# Mutating a minibinder against a helix-turn-helix regulator

The binder covers a mixed surface on a helix-turn-helix transcriptional regulator from Pseudomonadota. The target's helices present tyrosines flanked by polar and charged groups, its strands add a tryptophan and a histidine, and a proline-rich loop completes the site. The 80-residue binder meets this surface with its strands and their connecting loops.

Target sequence: MRTRAPSAATVKLLAALLQQPQAYRYGYELMKTTGLESGTLYPILARLLERNFLQAEWRPAREEGRPPRHAYRLTNTGAAYAAEHAAPKSRARPTKQKTRPA

Starting binder: MKEITIRLFPLEDDYKQLYFEAEDGDFILVEAFFEHGKWHYVMFIKKANQEKNPEMKMGIVKSIDEIKEPLKEEAEELLQ

None of these binders has been made or assayed, so all structures and effects on binding are predictions. Each step mutates the parent sequence, meaning the best design so far.

## Step 1: positions 15 and 36

Mutating tyrosine 15 to alanine and histidine 36 to arginine leaves predicted affinity about the same, and neither is kept. Ala15, on strand 2, still touches target Tyr28 but loses the hydrogen bond to target Arg69. In the loop, Arg36 replaces a hydrogen bond to target Glu37 with a salt bridge. Binder Pro10, Leu11 and Gln17 gain contacts with the target's Arg66 or Arg69, which may compensate for the missing ring.

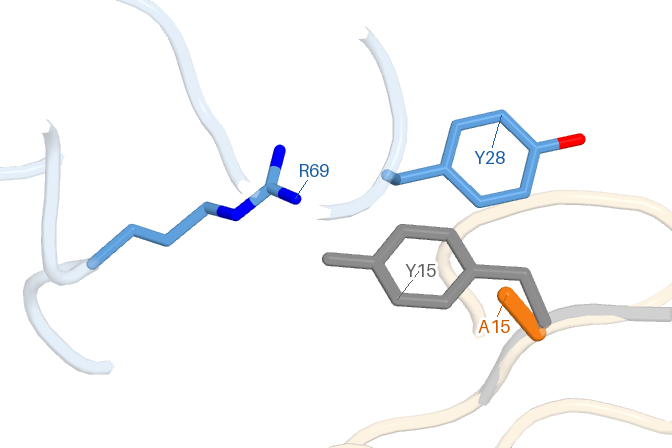
Tyrosine 15 to alanine, with the old side chain gray, the new one orange, and target Tyr28 and Arg69 blue. Dashes in these pictures mark polar contacts in a single prediction; only those that persist from model to model count as bonds in the text.

## Step 2: positions 9 and 31

Phenylalanine 9 to methionine, with glutamate 31 to threonine, is predicted to impair binding. On strand 1, Phe9 lies along target Gly65, Arg66 and Pro67, whereas methionine reaches only Pro67. Binder position 31 is marginal to the interface either way, but Glu12 and Asp14 both lose hold of target Tyr28. Those losses could matter as much as the ring, and the pair is dropped.

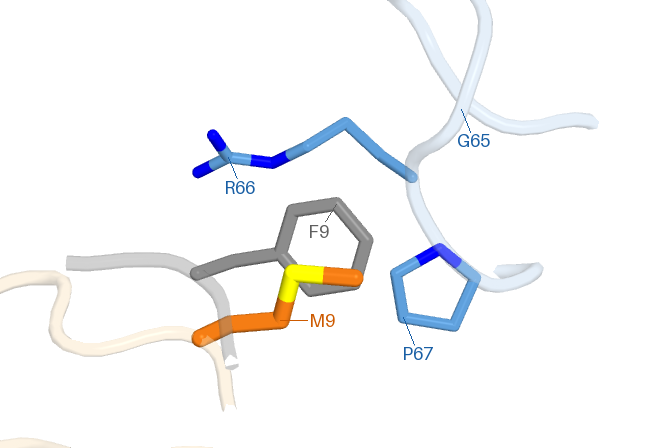
Phenylalanine 9 to methionine, beside target Gly65, Arg66 and Pro67.

## Step 3: positions 7 and 35

For arginine 7 to phenylalanine and glutamate 35 to aspartate, the predicted effect is negative. Binder Arg7 only grazes target Gly65, and phenylalanine finds no lasting partner. Glu35, on strand 3, hydrogen bonds to both the side chain and backbone of target Ser38. The shorter aspartate loses those bonds and puts its negative charge near target Glu37, a plausible source of the penalty.

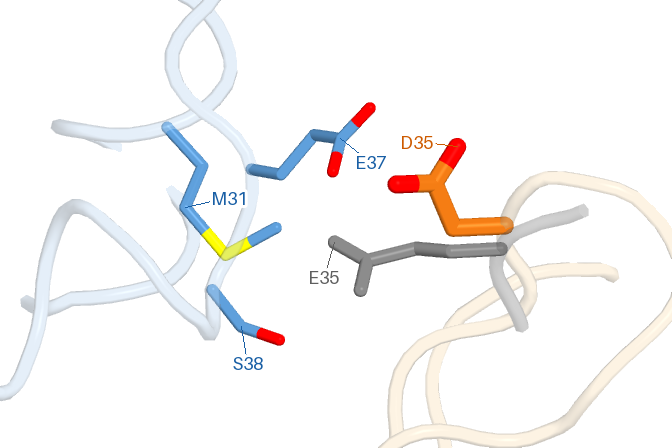
Glutamate 35 to aspartate, with target Met31, Glu37 and Ser38.

## Step 4: positions 15 and 54

With tyrosine 15 to phenylalanine and proline 54 to phenylalanine, the design is predicted to bind about as well as the parent sequence, which stays. Lacking the hydroxyl, Phe15 keeps target Tyr28 but cannot hydrogen bond to Arg69. Loop residue 54 trades target Trp58 for Leu49 while retaining His70, and binder Glu31 and Met56 pick up target Tyr42. The gains and losses may simply cancel.

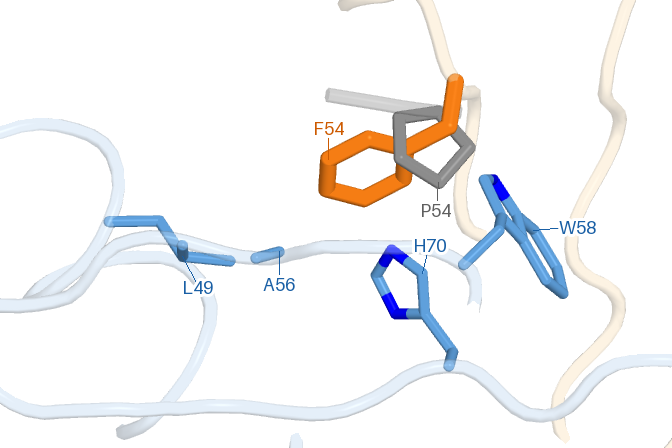
Proline 54 to phenylalanine, among target Leu49, Ala56, Trp58 and His70.

## Step 5: positions 17 and 42

Glutamine 17 to aspartate and valine 42 to leucine give a far lower predicted affinity. Asp17, on strand 2, forms salt bridges with target Arg66 and Arg69 where glutamine made only glancing contact, and Leu42 rests on target Tyr42 as valine did. However, binder Glu12 and Asp14 again let go of target Tyr28. The new charge or the extra bulk may shift the sheet, costing more than the salt bridges return.

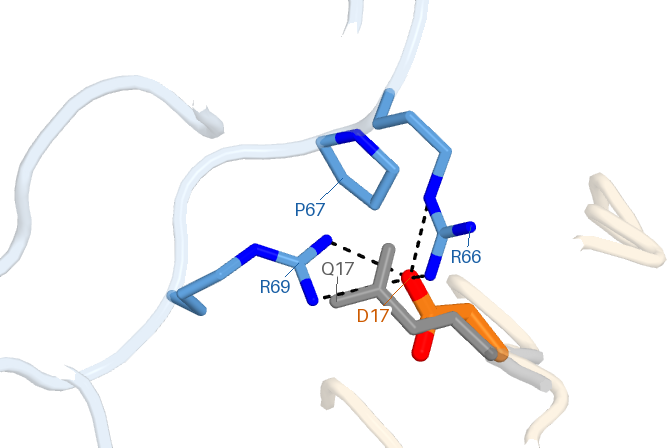
Glutamine 17 to aspartate, with target Arg66, Pro67 and Arg69.

## Step 6: positions 9 and 33

Phenylalanine 9 to isoleucine, with phenylalanine 33 to tyrosine, is expected to make little difference and is not adopted. Ile9 keeps target Arg66 and Pro67 but misses Gly65. On strand 3, Tyr33 occupies the same pocket as phenylalanine, among target Tyr28, Met31, Ser38 and Tyr42, and adds a hydrogen bond to the last. That bond may only repay the cost of removing the hydroxyl from water.

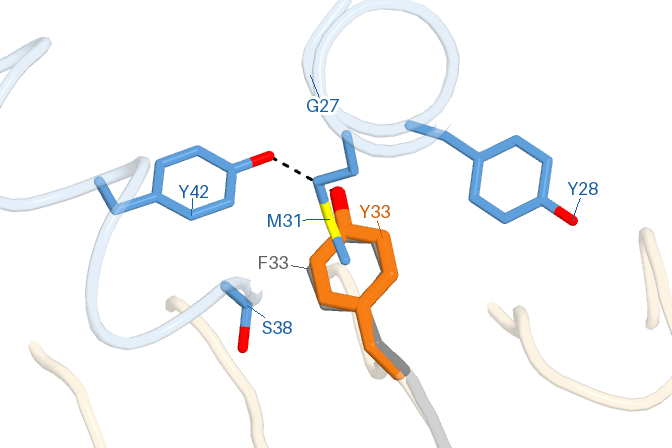
Phenylalanine 33 to tyrosine, among target Tyr28, Met31, Ser38 and Tyr42.

## Step 7: positions 29 and 46

Changing leucine 29 to methionine and lysine 46 to leucine is expected to hurt. These residues, on strands 3 and 4, touch target Trp58 before and after, and the only contact lost is between position 29 and target Pro67. The contacts do not really explain the decline.

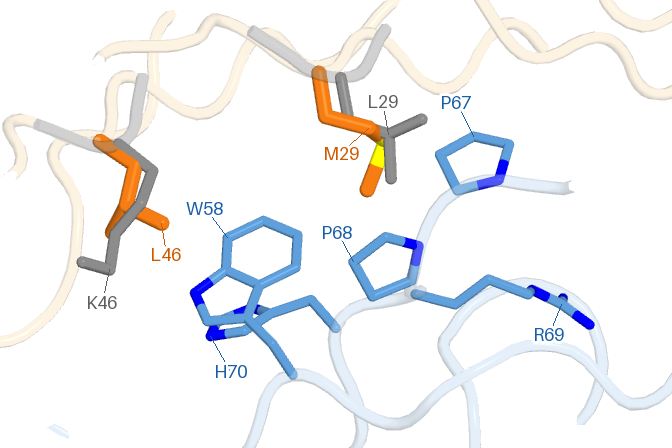
Leucine 29 to methionine and lysine 46 to leucine, near target Trp58, Pro67 and Pro68.

## Step 8: positions 12 and 40

The design carrying glutamate 12 to tryptophan and histidine 40 to leucine is predicted to bind worse. Trp12, on strand 1, finds no partner beyond target Tyr28, which glutamate already reached, and position 40 stays at the fringe near target Ser38. Binder Tyr15 loses its bond to target Arg69, while binder Glu35 comes close to the like-charged target Glu37. The cost may therefore be indirect.

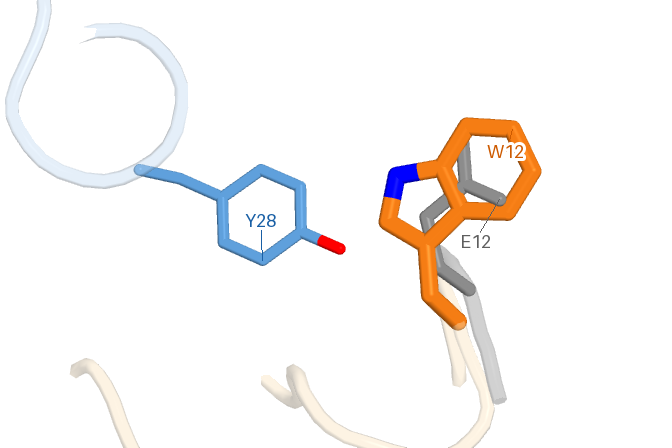
Glutamate 12 to tryptophan, beside target Tyr28.

## Step 9: positions 11 and 14

Leucine 11 to tyrosine and aspartate 14 to tyrosine lower the predicted affinity. Tyr11 makes firmer contact with target Arg66 than leucine did. In the nearby loop, though, Asp14 had a hydrogen bond to target Tyr28 and a salt bridge to target Lys32, and tyrosine keeps neither. A new bond from binder Glu12 to that same Tyr28 apparently cannot rescue the pair.

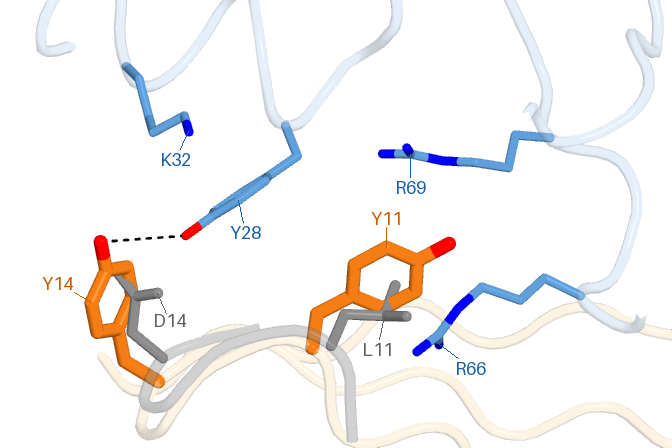
Aspartate 14 to tyrosine and leucine 11 to tyrosine, with target Tyr28, Lys32, Arg66 and Arg69.

## Step 10: positions 14 and 35

For aspartate 14 to threonine with glutamate 35 to arginine, the predicted effect is roughly neutral, so the parent sequence stands. Thr14 gives up target Tyr28 and Lys32, with binder Glu12 again bonding to the tyrosine. Arg35 loses the bonds to target Ser38 but stays against Glu37. A positive charge beside that acid might offset the losses, although no salt bridge appears.

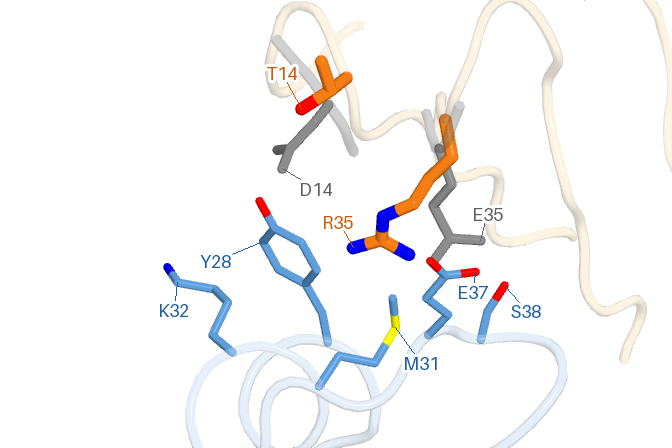
Glutamate 35 to arginine and aspartate 14 to threonine, with target Tyr28, Lys32, Glu37 and Ser38.

## Step 11: positions 46 and 53

Lysine 46 to glutamine and asparagine 53 to leucine are predicted to improve binding, and both enter the parent sequence. Gln46 stays against target Trp58 and adds a hydrogen bond to it. In the loop, Leu53 gives target Leu49 a hydrophobic neighbour in place of a polar amide. Binder Met56 also settles on target Tyr42, and Glu35 against target Ser38. Both mutations make chemical sense, but their contributions cannot be separated.

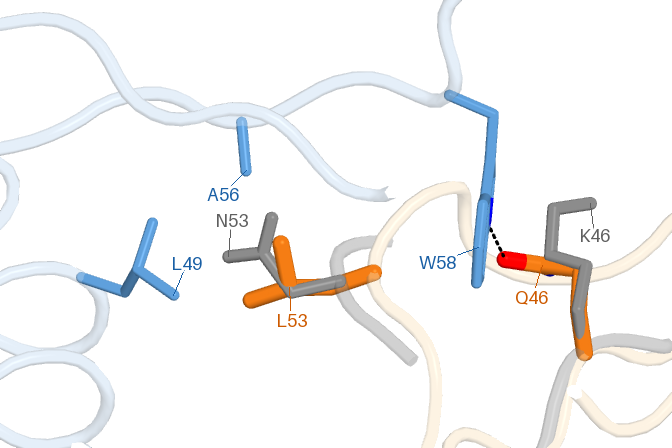
Asparagine 53 to leucine and lysine 46 to glutamine, with target Leu49, Ala56 and Trp58.

## Step 12: positions 15 and 35

Tyrosine 15 to tryptophan, with glutamate 35 to arginine, is expected to hurt relative to the new parent sequence. Trp15 lies against target Tyr28 and Arg69 without the former hydrogen bond. Arg35 forms a salt bridge to target Glu37 this time, but abandons Ser38. Binder His36 also loses that glutamate, and Met56 leaves target Tyr42, so the salt bridge may be outweighed by what disappears around it.

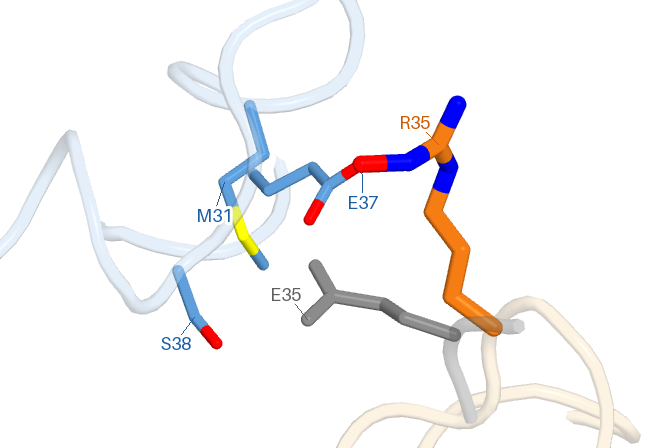
Glutamate 35 to arginine, with target Met31, Glu37 and Ser38.

## Step 13: positions 14 and 35

After aspartate 14 to glutamate and glutamate 35 to aspartate, predicted affinity is far lower. The longer Glu14 loses target Tyr28 and Lys32. The shorter Asp35 loses target Ser38 and sits near the negative charge of target Glu37, from which binder His36 disengages. Both mutations preserve charge, which suggests that reach and geometry are what matter here.

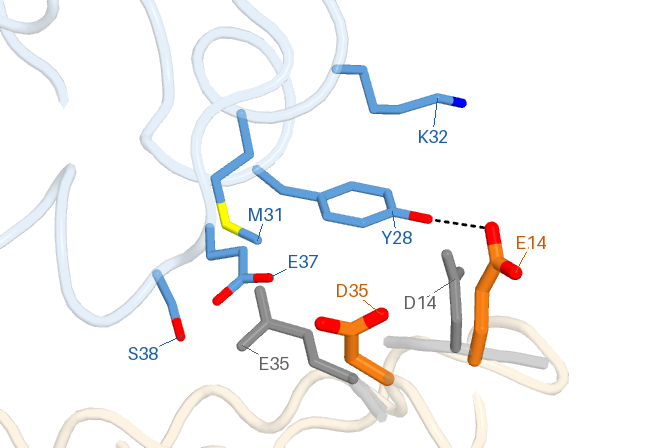
Glutamate 35 to aspartate and aspartate 14 to glutamate, with target Tyr28, Lys32, Glu37 and Ser38.

## Step 14: positions 23 and 29

With glutamate 23 to proline and leucine 29 to serine, the design is predicted to bind better and becomes the parent sequence. Ser29 keeps target Trp58 and releases Pro67, while binder Gln17 now rests on that proline and hydrogen bonds to the backbone of target Pro68. The smaller serine may make room for this. Position 23 has no stable contact in either form, but proline could stiffen its loop, so the credit is uncertain.

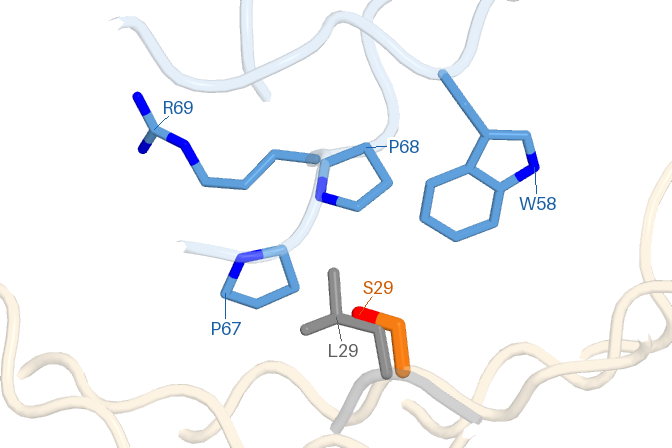
Leucine 29 to serine, with target Trp58, Pro67, Pro68 and Arg69.

## Step 15: positions 15 and 54

Tyrosine 15 to alanine and proline 54 to alanine leave predicted binding essentially unchanged and are set aside. Ala54 only brushes target Trp58, where proline lay against both it and His70. Ala15 loses the bond to target Arg69, which instead engages binder Leu11 and forms a salt bridge with binder Glu31, perhaps in compensation. A hydrogen bond that the parent sequence now makes, from Arg7 to the backbone of target Gly65, also goes.

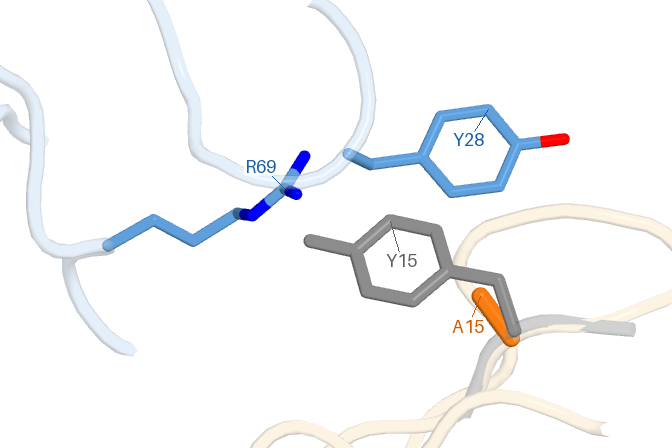
Tyrosine 15 to alanine, beside target Tyr28 and Arg69.

## Step 16: positions 12 and 61

Glutamate 12 to glycine, with valine 61 to alanine, is expected neither to help nor to hurt, and is not retained. Gly12 has no side chain to offer target Tyr28, and position 61, on strand 5, stays out of the interface. Binder Arg7 again loses its bond to target Gly65. Neither lost contact appears essential.

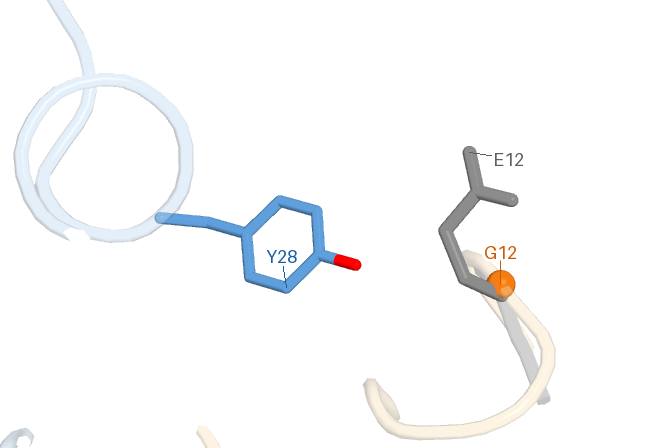
Glutamate 12 to glycine, beside target Tyr28.

## Step 17: positions 15 and 74

For tyrosine 15 to alanine with glutamate 74 to aspartate, predicted affinity is about level, and the parent sequence remains. Position 74, in the binder's helix, makes no persistent contact. Ala15 still touches target Tyr28, and target Arg69 again turns to binder Leu11 and Glu31. This recurring tolerance suggests that the arginine can be satisfied in more than one way.

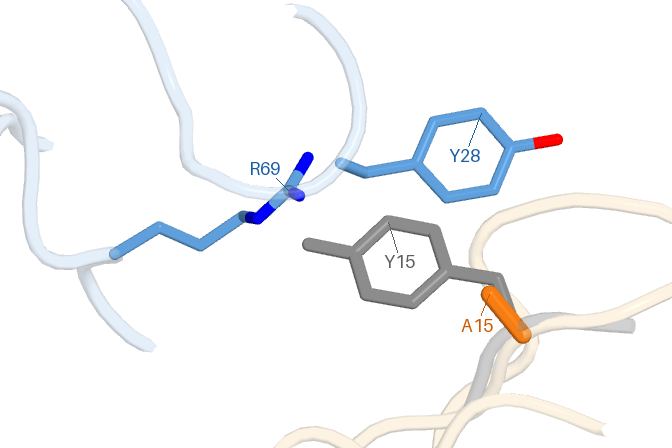
Tyrosine 15 to alanine, with target Tyr28 and Arg69.

## What this target wants from a binder

The best design comes from step 14 and is predicted to bind far better than the start. It carries glutamate 23 to proline, leucine 29 to serine, lysine 46 to glutamine and asparagine 53 to leucine.

Final binder: MKEITIRLFPLEDDYKQLYFEAPDGDFISVEAFFEHGKWHYVMFIQKANQEKLPEMKMGIVKSIDEIKEPLKEEAEELLQ

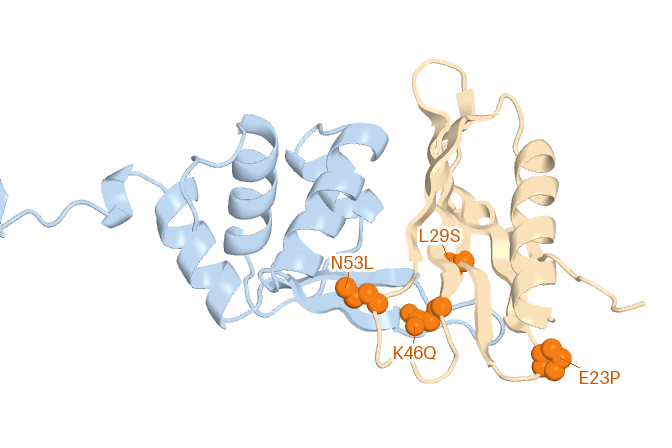
The final complex, with the target pale blue, the binder pale orange, and side chains that differ from the start as orange spheres.

The predictions favor an aromatic and hydrophobic centre. Binder Phe33 fills the pocket between target Tyr28 and Tyr42, where tyrosine also appears acceptable, and Phe44 spans target Tyr42, Trp58 and His70. Binder Val42, Met56 and Met58 gather around the same Tyr42, while Phe9 and Tyr19 cover the target's proline-rich loop. Several of these were never mutated, so their importance is inferred from contacts alone.

Around target Trp58 and Leu49, the favored changes come as pairs: a hydrogen-bonding glutamine at binder position 46 with leucine at 53, and a small serine at 29 with proline at the noncontacting position 23. At the polar rim, the predictions favor keeping Asp14 for target Tyr28 and Lys32, Glu35 for target Ser38, and a neutral Gln17 for the backbone of target Pro68. Binder positions 12, 15 and 54 tolerate small residues.

With the caveat that every mutation had a partner, the predictions argue against aspartate at 35, tryptophan at 12 or 15, methionine at 9 or 29, tyrosine or glutamate at 14, and aspartate at 17 combined with leucine at 42. No design that adds a salt bridge is predicted to bind better, so fit and side-chain reach seem to count for more on this surface than extra charge pairing.